# A minibinder against a RelE/StbE family toxin

The binder covered a surface near the target's N-terminus, where a β-strand and the following helix offered backbone hydrogen bonds and hydrophobic side chains bordered by lysines. The target was a type II toxin-antitoxin mRNA interferase of the RelE/StbE family, from candidate-phyla bacteria.

Target sequence: MTIFYAKRFLKQYQKAPKYIHESFDERLKLFLENRSHPSLHYHPLHGPFEGKVSINVTGDWRTIFLEEKNGDLRFFAIGTHSELYK

Starting binder, 92 residues: RPRLEVTVFDPDDSDDDDLRYLLVKLSGIKDLELAAELMSKVDDVIDDLEPQATLAVTGNTMIIPFSVDKDDFEEFKEEVKEVVEEFKEELR

Predicted starting complex, target first:
Amino acid sequence: MTIFYAKRFLKQYQKAPKYIHESFDERLKLFLENRSHPSLHYHPLHGPFEGKVSINVTGDWRTIFLEEKNGDLRFFAIGTHSELYK
Amino acid sequence: RPRLEVTVFDPDDSDDDDLRYLLVKLSGIKDLELAAELMSKVDDVIDDLEPQATLAVTGNTMIIPFSVDKDDFEEFKEEVKEVVEEFKEELR
Repeated sequence: MTIFYAKRFLKQYQKAPKYIHESFDERLKLFLENRSHPSLHYHPLHGPFEGKVSINVTGDWRTIFLEEKNGDLRFFAIGTHSELYK
Repeated sequence: RPRLEVTVFDPDDSDDDDLRYLLVKLSGIKDLELAAELMSKVDDVIDDLEPQATLAVTGNTMIIPFSVDKDDFEEFKEEVKEVVEEFKEELR
């Protein structure tokens, strides 16, 4: 399995506090083990993020990604709800 | 104990007449913060023509792609190698 991170995601990740890095790692592990876990709040997106999905990181932080047919993941953005949906 | 290894390589198989690729490989430690920091330092010294390209992570290996003008390739390759060497020295 390969995980792809957009350069935009990496810049947002770098600016985020360390507890967000730790939470993202835990959320990713949880998603890979059980994509239907209710705490993820997995849901499809519409509009500019059509075809992508969101999961919660912690608090009001979200991450936006795409699942490819082969099981690979593509992460596009991470940030607070207001930052991502301006 | 294994240390972070960082290498620069060029996949000379490009069929694009205008672009060449420089790939920066990080292995040994999976750390997105280190990858983002190195990416930023490389971006400071080159003109990346595909800034929306993606970093790929497989196991403990991360590959950061940079696309540069074919005419600038040799100069930017040397700049990237210098940035990588300085980055490695700072990590100890």

All structures and outcomes here were computed rather than measured, so real binding may differ. Each step made replacements in the baseline, the best design up to that point.

## Step 1: Asp43Trp and Thr58Gln

Asp43, on the binder's first helix, grazed target Lys7, while Thr58, on its third strand, hydrogen-bonded to target Thr2. Replacing both was predicted to destabilize the complex. Trp43 lay against target Lys7, Leu10 and Lys11, and Gln58 lost the hydrogen bond. Binder Ala36 also left target Leu10, suggesting that the bulky indole displaced the helix.

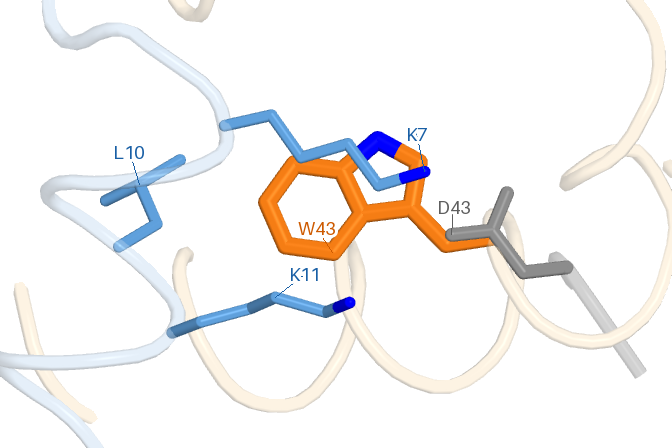
Asp43Trp, with the old side chain gray, the new one orange, and target Lys7, Leu10 and Lys11 blue. These views use one predicted model apiece and draw its polar contacts as dashes; a bond that most other predictions lack is treated as absent in the text.

## Step 2: Ala36Gly, Val57Ala and Ile64Gln

The binder's helical Ala36 touched target Leu10 and Gln14. Its Val57 paired backbones with target Ile3 and rested on target Tyr5, while its fourth-strand Ile64 skimmed target Lys7. The predicted loss was large. No reliable binding arrangement emerged, perhaps because all three replacements removed hydrophobic surface.

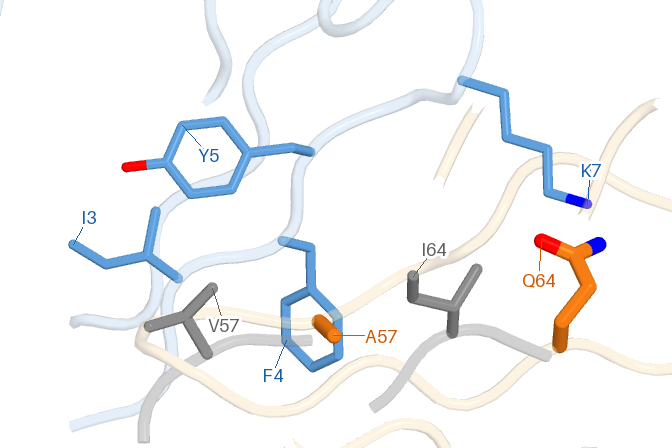
Val57Ala and Ile64Gln, overlaid on the baseline pose, with target Ile3, Tyr5 and Lys7.

## Step 3: Glu33Ile, Ser40Ala and Ile64Phe

On the binder's helix, Glu33 touched target His21 and Ser40 had no steady partner; binder Ile64 grazed target Lys7. The variant was predicted to bind more tightly and became the baseline. Ile33 contacted target Tyr13, Gln14 and His21, Ala40 brushed target Gln14, and Phe64 reached target Leu10. Broader nonpolar coverage probably helped, though no replacement was tested alone.

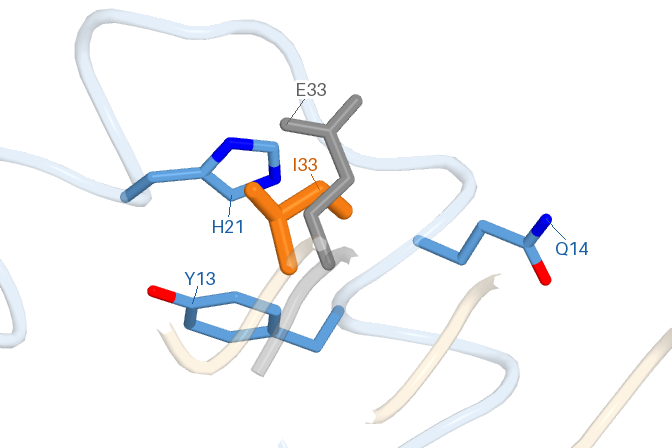
Glu33Ile with target Tyr13, Gln14 and His21.

## Step 4: Ile33Gln, Glu37Ser and Val57Trp

Binder Ile33 covered target Tyr13, Gln14 and His21, binder Glu37 brushed target Gln14, and binder Val57 met target Ile3 and Tyr5. The modelled interaction got much weaker. Gln33 hydrogen-bonded to target His21 but lost its other partners, while Ser37 and Trp57 kept their contacts. Reduced packing or an oversized tryptophan could have been responsible.

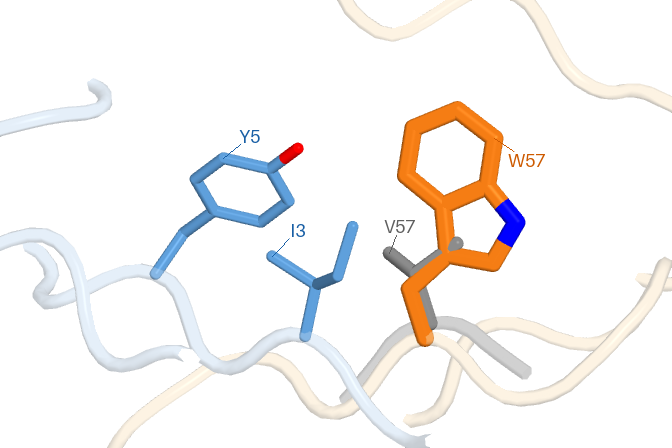
Val57Trp with target Ile3 and Tyr5.

## Step 5: Glu37Gln and Met39Pro

Along the binder's helix, Glu37 lightly touched target Gln14, and Met39 leaned on target Lys7 and Leu10. These replacements were predicted to be severely damaging. The binder could not be placed confidently, plausibly because proline, lacking an amide hydrogen, disrupted the helix.

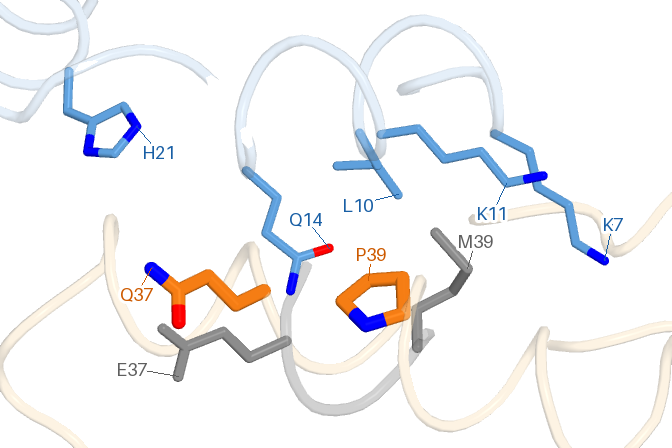
Met39Pro and Glu37Gln, overlaid on the baseline pose, with target Lys7, Leu10 and Gln14.

## Step 6: Ala36Ser and Val57His

Binder Ala36 sat against target Leu10, and binder Val57 against target Ile3 and Tyr5. A large predicted loss followed, leaving the pose uncertain. Both replacements put polar groups at nonpolar contacts, where shedding water was probably costly.

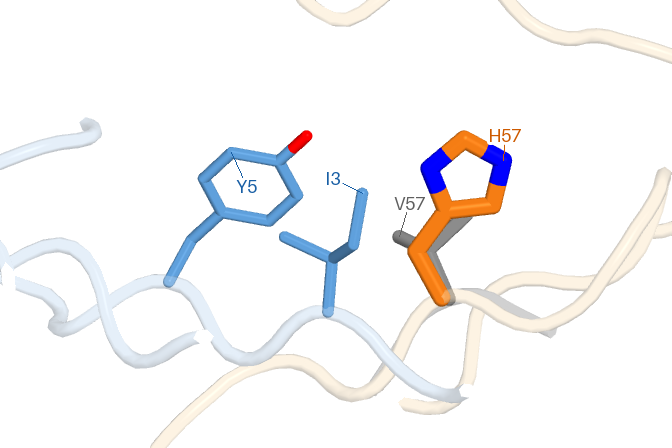
Val57His with target Ile3 and Tyr5.

## Step 7: Leu32Gln and Leu55Ser

The binder's helical Leu32 contacted target Tyr5, Leu10 and Tyr13. Its strand residue Leu55 shared the first two and paired backbones with target Tyr5. The variant was predicted to bind far more weakly. No dependable complex formed in the model, suggesting that one or both leucines anchored the hydrophobic center.

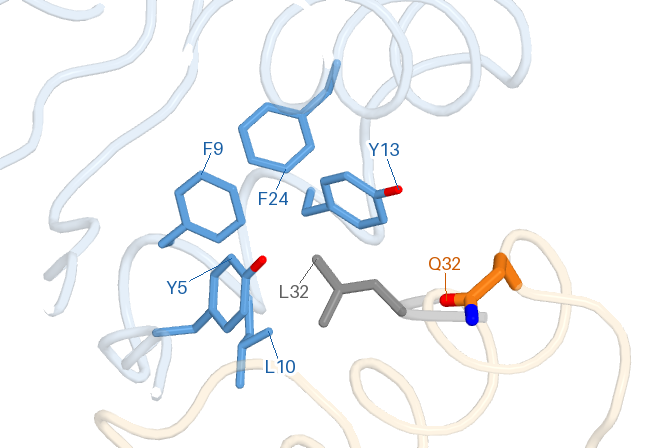
Leu32Gln, overlaid on the baseline pose, with target Tyr5, Leu10 and Tyr13.

## Step 8: Ala36Glu and Ala53Asp

Binder Ala36 touched target Leu10, while Ala53, in a binder loop, grazed target Lys7. The two acids were predicted to destabilize the complex greatly. Their contacts were unresolved, but burying a carboxylate against leucine would likely be unfavorable.

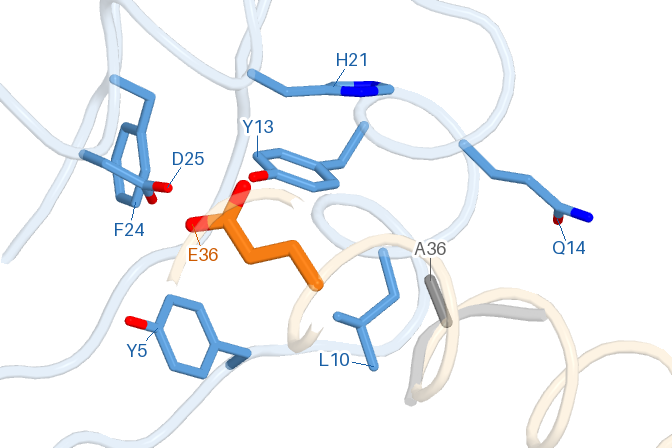
Ala36Glu, overlaid on the baseline pose, with target Leu10, Tyr13 and Gln14.

## Step 9: Thr54Asn and Phe64Gln

On the binder's strands, Thr54 lay along target Phe4, Tyr5 and Ala6, while binder Phe64 met target Leu10. The modelled interaction weakened sharply, with no trustworthy pose. Losing the aromatic ring, or threonine's preference for strands, may have mattered.

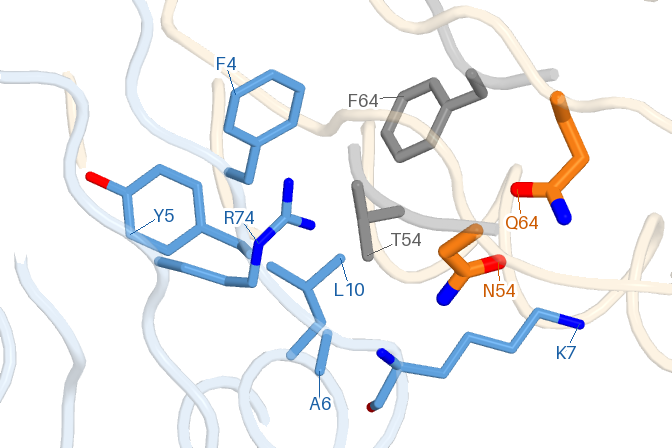
Thr54Asn and Phe64Gln, overlaid on the baseline pose, with target Phe4, Tyr5, Ala6 and Leu10.

## Step 10: Ala36Asn and Asp43Tyr

Binder Ala36 faced target Leu10, and in this baseline binder Asp43 formed a salt bridge with target Lys7. The pair was predicted to be highly damaging. Placement became uncertain, possibly because asparagine crowded a nonpolar site while tyrosine removed a complementary charge.

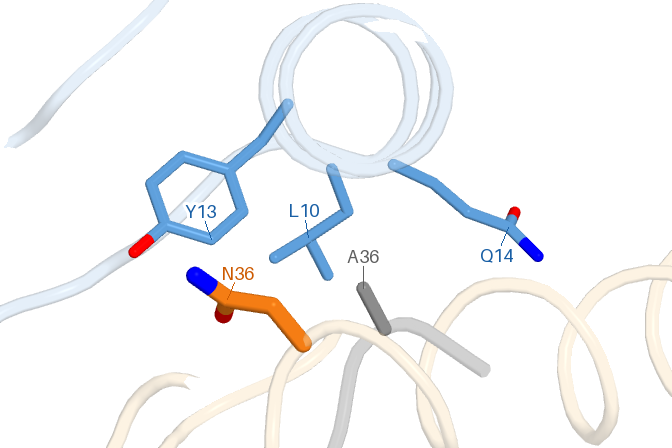
Ala36Asn, overlaid on the baseline pose, with target Leu10, Tyr13 and Gln14.

## Step 11: Asp48Glu and Val57Ile

The binder's loop residue Asp48 made a salt bridge with target Lys7, and its Val57 adjoined target Ile3 and Tyr5. Enlarging each by one carbon brought a predicted loss. Both kept their contacts, which left the result unexplained.

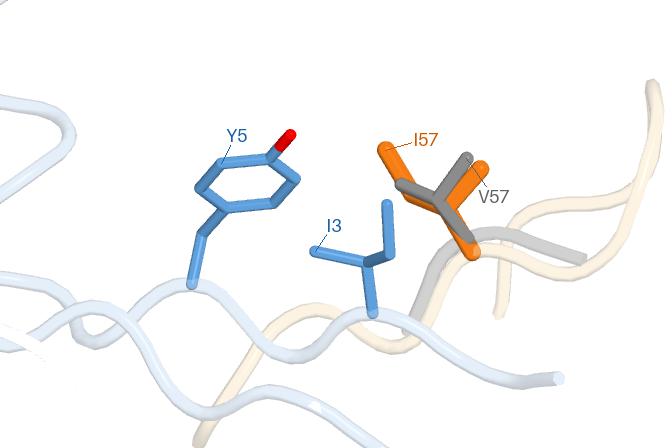
Val57Ile with target Ile3 and Tyr5.

## Step 12: Asp43Leu and Val57Ile

Binder Asp43 paired with the charge of target Lys7, while binder Val57 met target Ile3 and Tyr5. This variant was predicted to bind much more weakly. Ile57 kept its contacts and binder Ala36 gained target Gln14, but Leu43 had no steady partner. Since the previous step shared Val57Ile, the lost salt bridge plausibly explained the steeper decline.

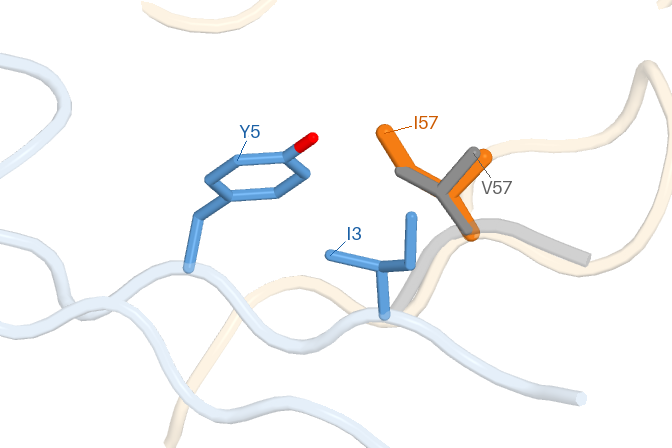
Val57Ile beside target Ile3 and Tyr5.

## Step 13: Leu19Lys and Val42Leu

Neither Leu19, on the binder's second strand, nor Val42, on its helix, consistently touched the target. The replacements were predicted to stabilize the complex and were carried forward.

The new side chains made no steady target contact either, yet the interface shifted. Binder Ala36 gained target Gln14, and binder Asp43 added packing against target Lys7 and a salt bridge to target Lys11. Meanwhile, binder Asp48 lost its bridge to target Lys7, and binder Thr54 left target Tyr5. Repacking within the binder may have adjusted its helix.

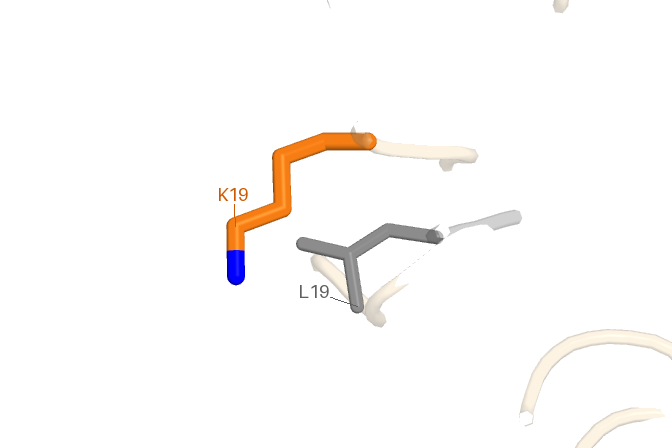
Leu19Lys, with no target residue close enough to show.

## Step 14: Leu32Phe and Leu49Ile

Binder Leu32 nestled among target Tyr5, Leu10 and Tyr13, while Leu49, in a binder loop, skimmed target Lys7. The modelled interaction got weaker. Phe32 added target Phe9 to its partners, and Ile49 lost contact. The ring may have fitted less well despite touching more, although the loop replacement could also have contributed.

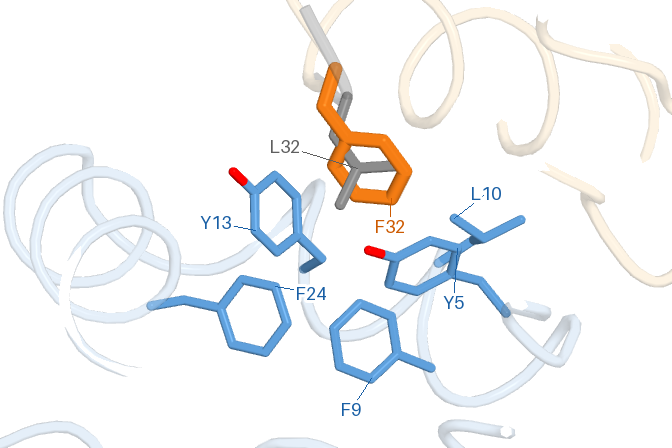
Leu32Phe with target Tyr5, Phe9, Leu10 and Tyr13.

## Step 15: Ala36Glu and Glu50Ile

Binder Ala36 contacted target Leu10 and Gln14, and the binder's loop residue Glu50 brushed target Lys7. The result was a large predicted loss without a credible pose. Glutamate at binder position 36 had now fared poorly in two combinations, suggesting little room there for bulk or charge.

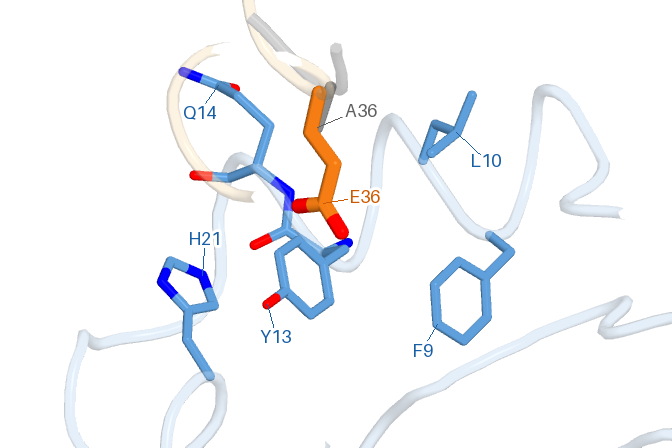
Ala36Glu, overlaid on the baseline pose, with target Leu10, Tyr13 and Gln14.

## Step 16: Ala40Trp and Val57Ile

Binder Ala40 rested on target Gln14, and binder Val57 lay beside target Ile3 and Tyr5. The combination was predicted to be strongly damaging. Trp40 reached target Lys11 and hydrogen-bonded to target Gln14, and Ile57 kept its contacts. However, binder Phe64 lost target Leu10, so the indole may have wedged the surfaces apart.

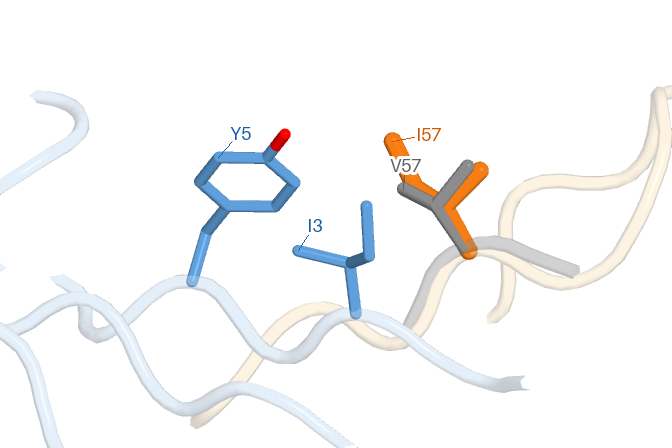
Val57Ile against target Ile3 and Tyr5.

## Step 17: Ile29Val and Thr58Arg

Ile29, in a binder loop, had no steady target partner, while binder Thr58 hydrogen-bonded to target Thr2. The replacements were predicted to be advantageous and were kept. Val29 stayed out of the interface, and Arg58 gave up the hydrogen bond, only grazing target Met1 and Thr2. These contacts did not explain the gain.

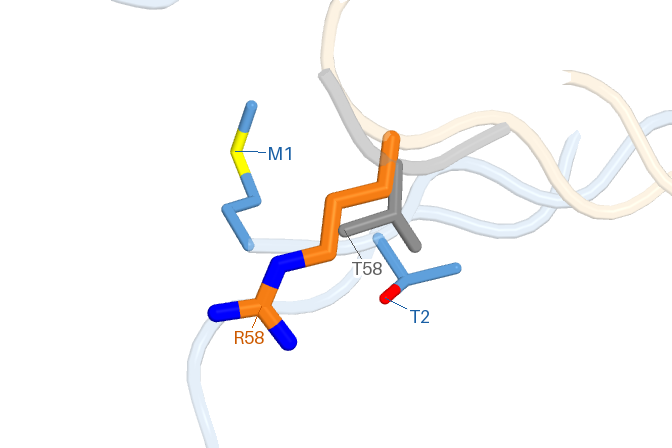
Thr58Arg with target Met1 and Thr2.

## What the predictions favored

The best design carried Leu19Lys, Ile29Val, Glu33Ile, Ser40Ala, Val42Leu, Thr58Arg and Ile64Phe, a large predicted gain over the start, with a confidently modelled interface.

Final sequence: RPRLEVTVFDPDDSDDDDKRYLLVKLSGVKDLILAAELMAKLDDVIDDLEPQATLAVRGNTMIFPFSVDKDDFEEFKEEVKEVVEEFKEELR

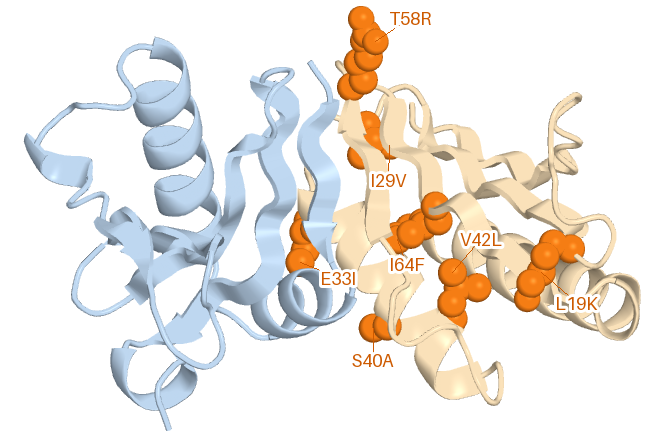
The final complex, with the target pale blue, the binder pale orange and the replaced side chains as orange spheres.

Because replacements came in groups, individual preferences remained inferences. The predictions favored hydrophobic binder residues over target Tyr5, Leu10 and Tyr13: Leu32, Ile33 and Met39 on the helix, and Leu55, Val57 and Phe64 on the strands. Binder Ala53, Leu55 and Val57 supplied backbone hydrogen bonds to target Lys7, Tyr5 and Ile3, respectively, while binder Thr54 and Ala56 covered target Phe4.

They also favored small alanines at binder positions 36 and 40, and aspartate at 43 facing target Lys7 and Lys11. They argued against polar groups in the hydrophobic center, proline in the helix, and larger side chains at binder positions 32, 36, 40, 43 and 57, even where the extra bulk added contacts.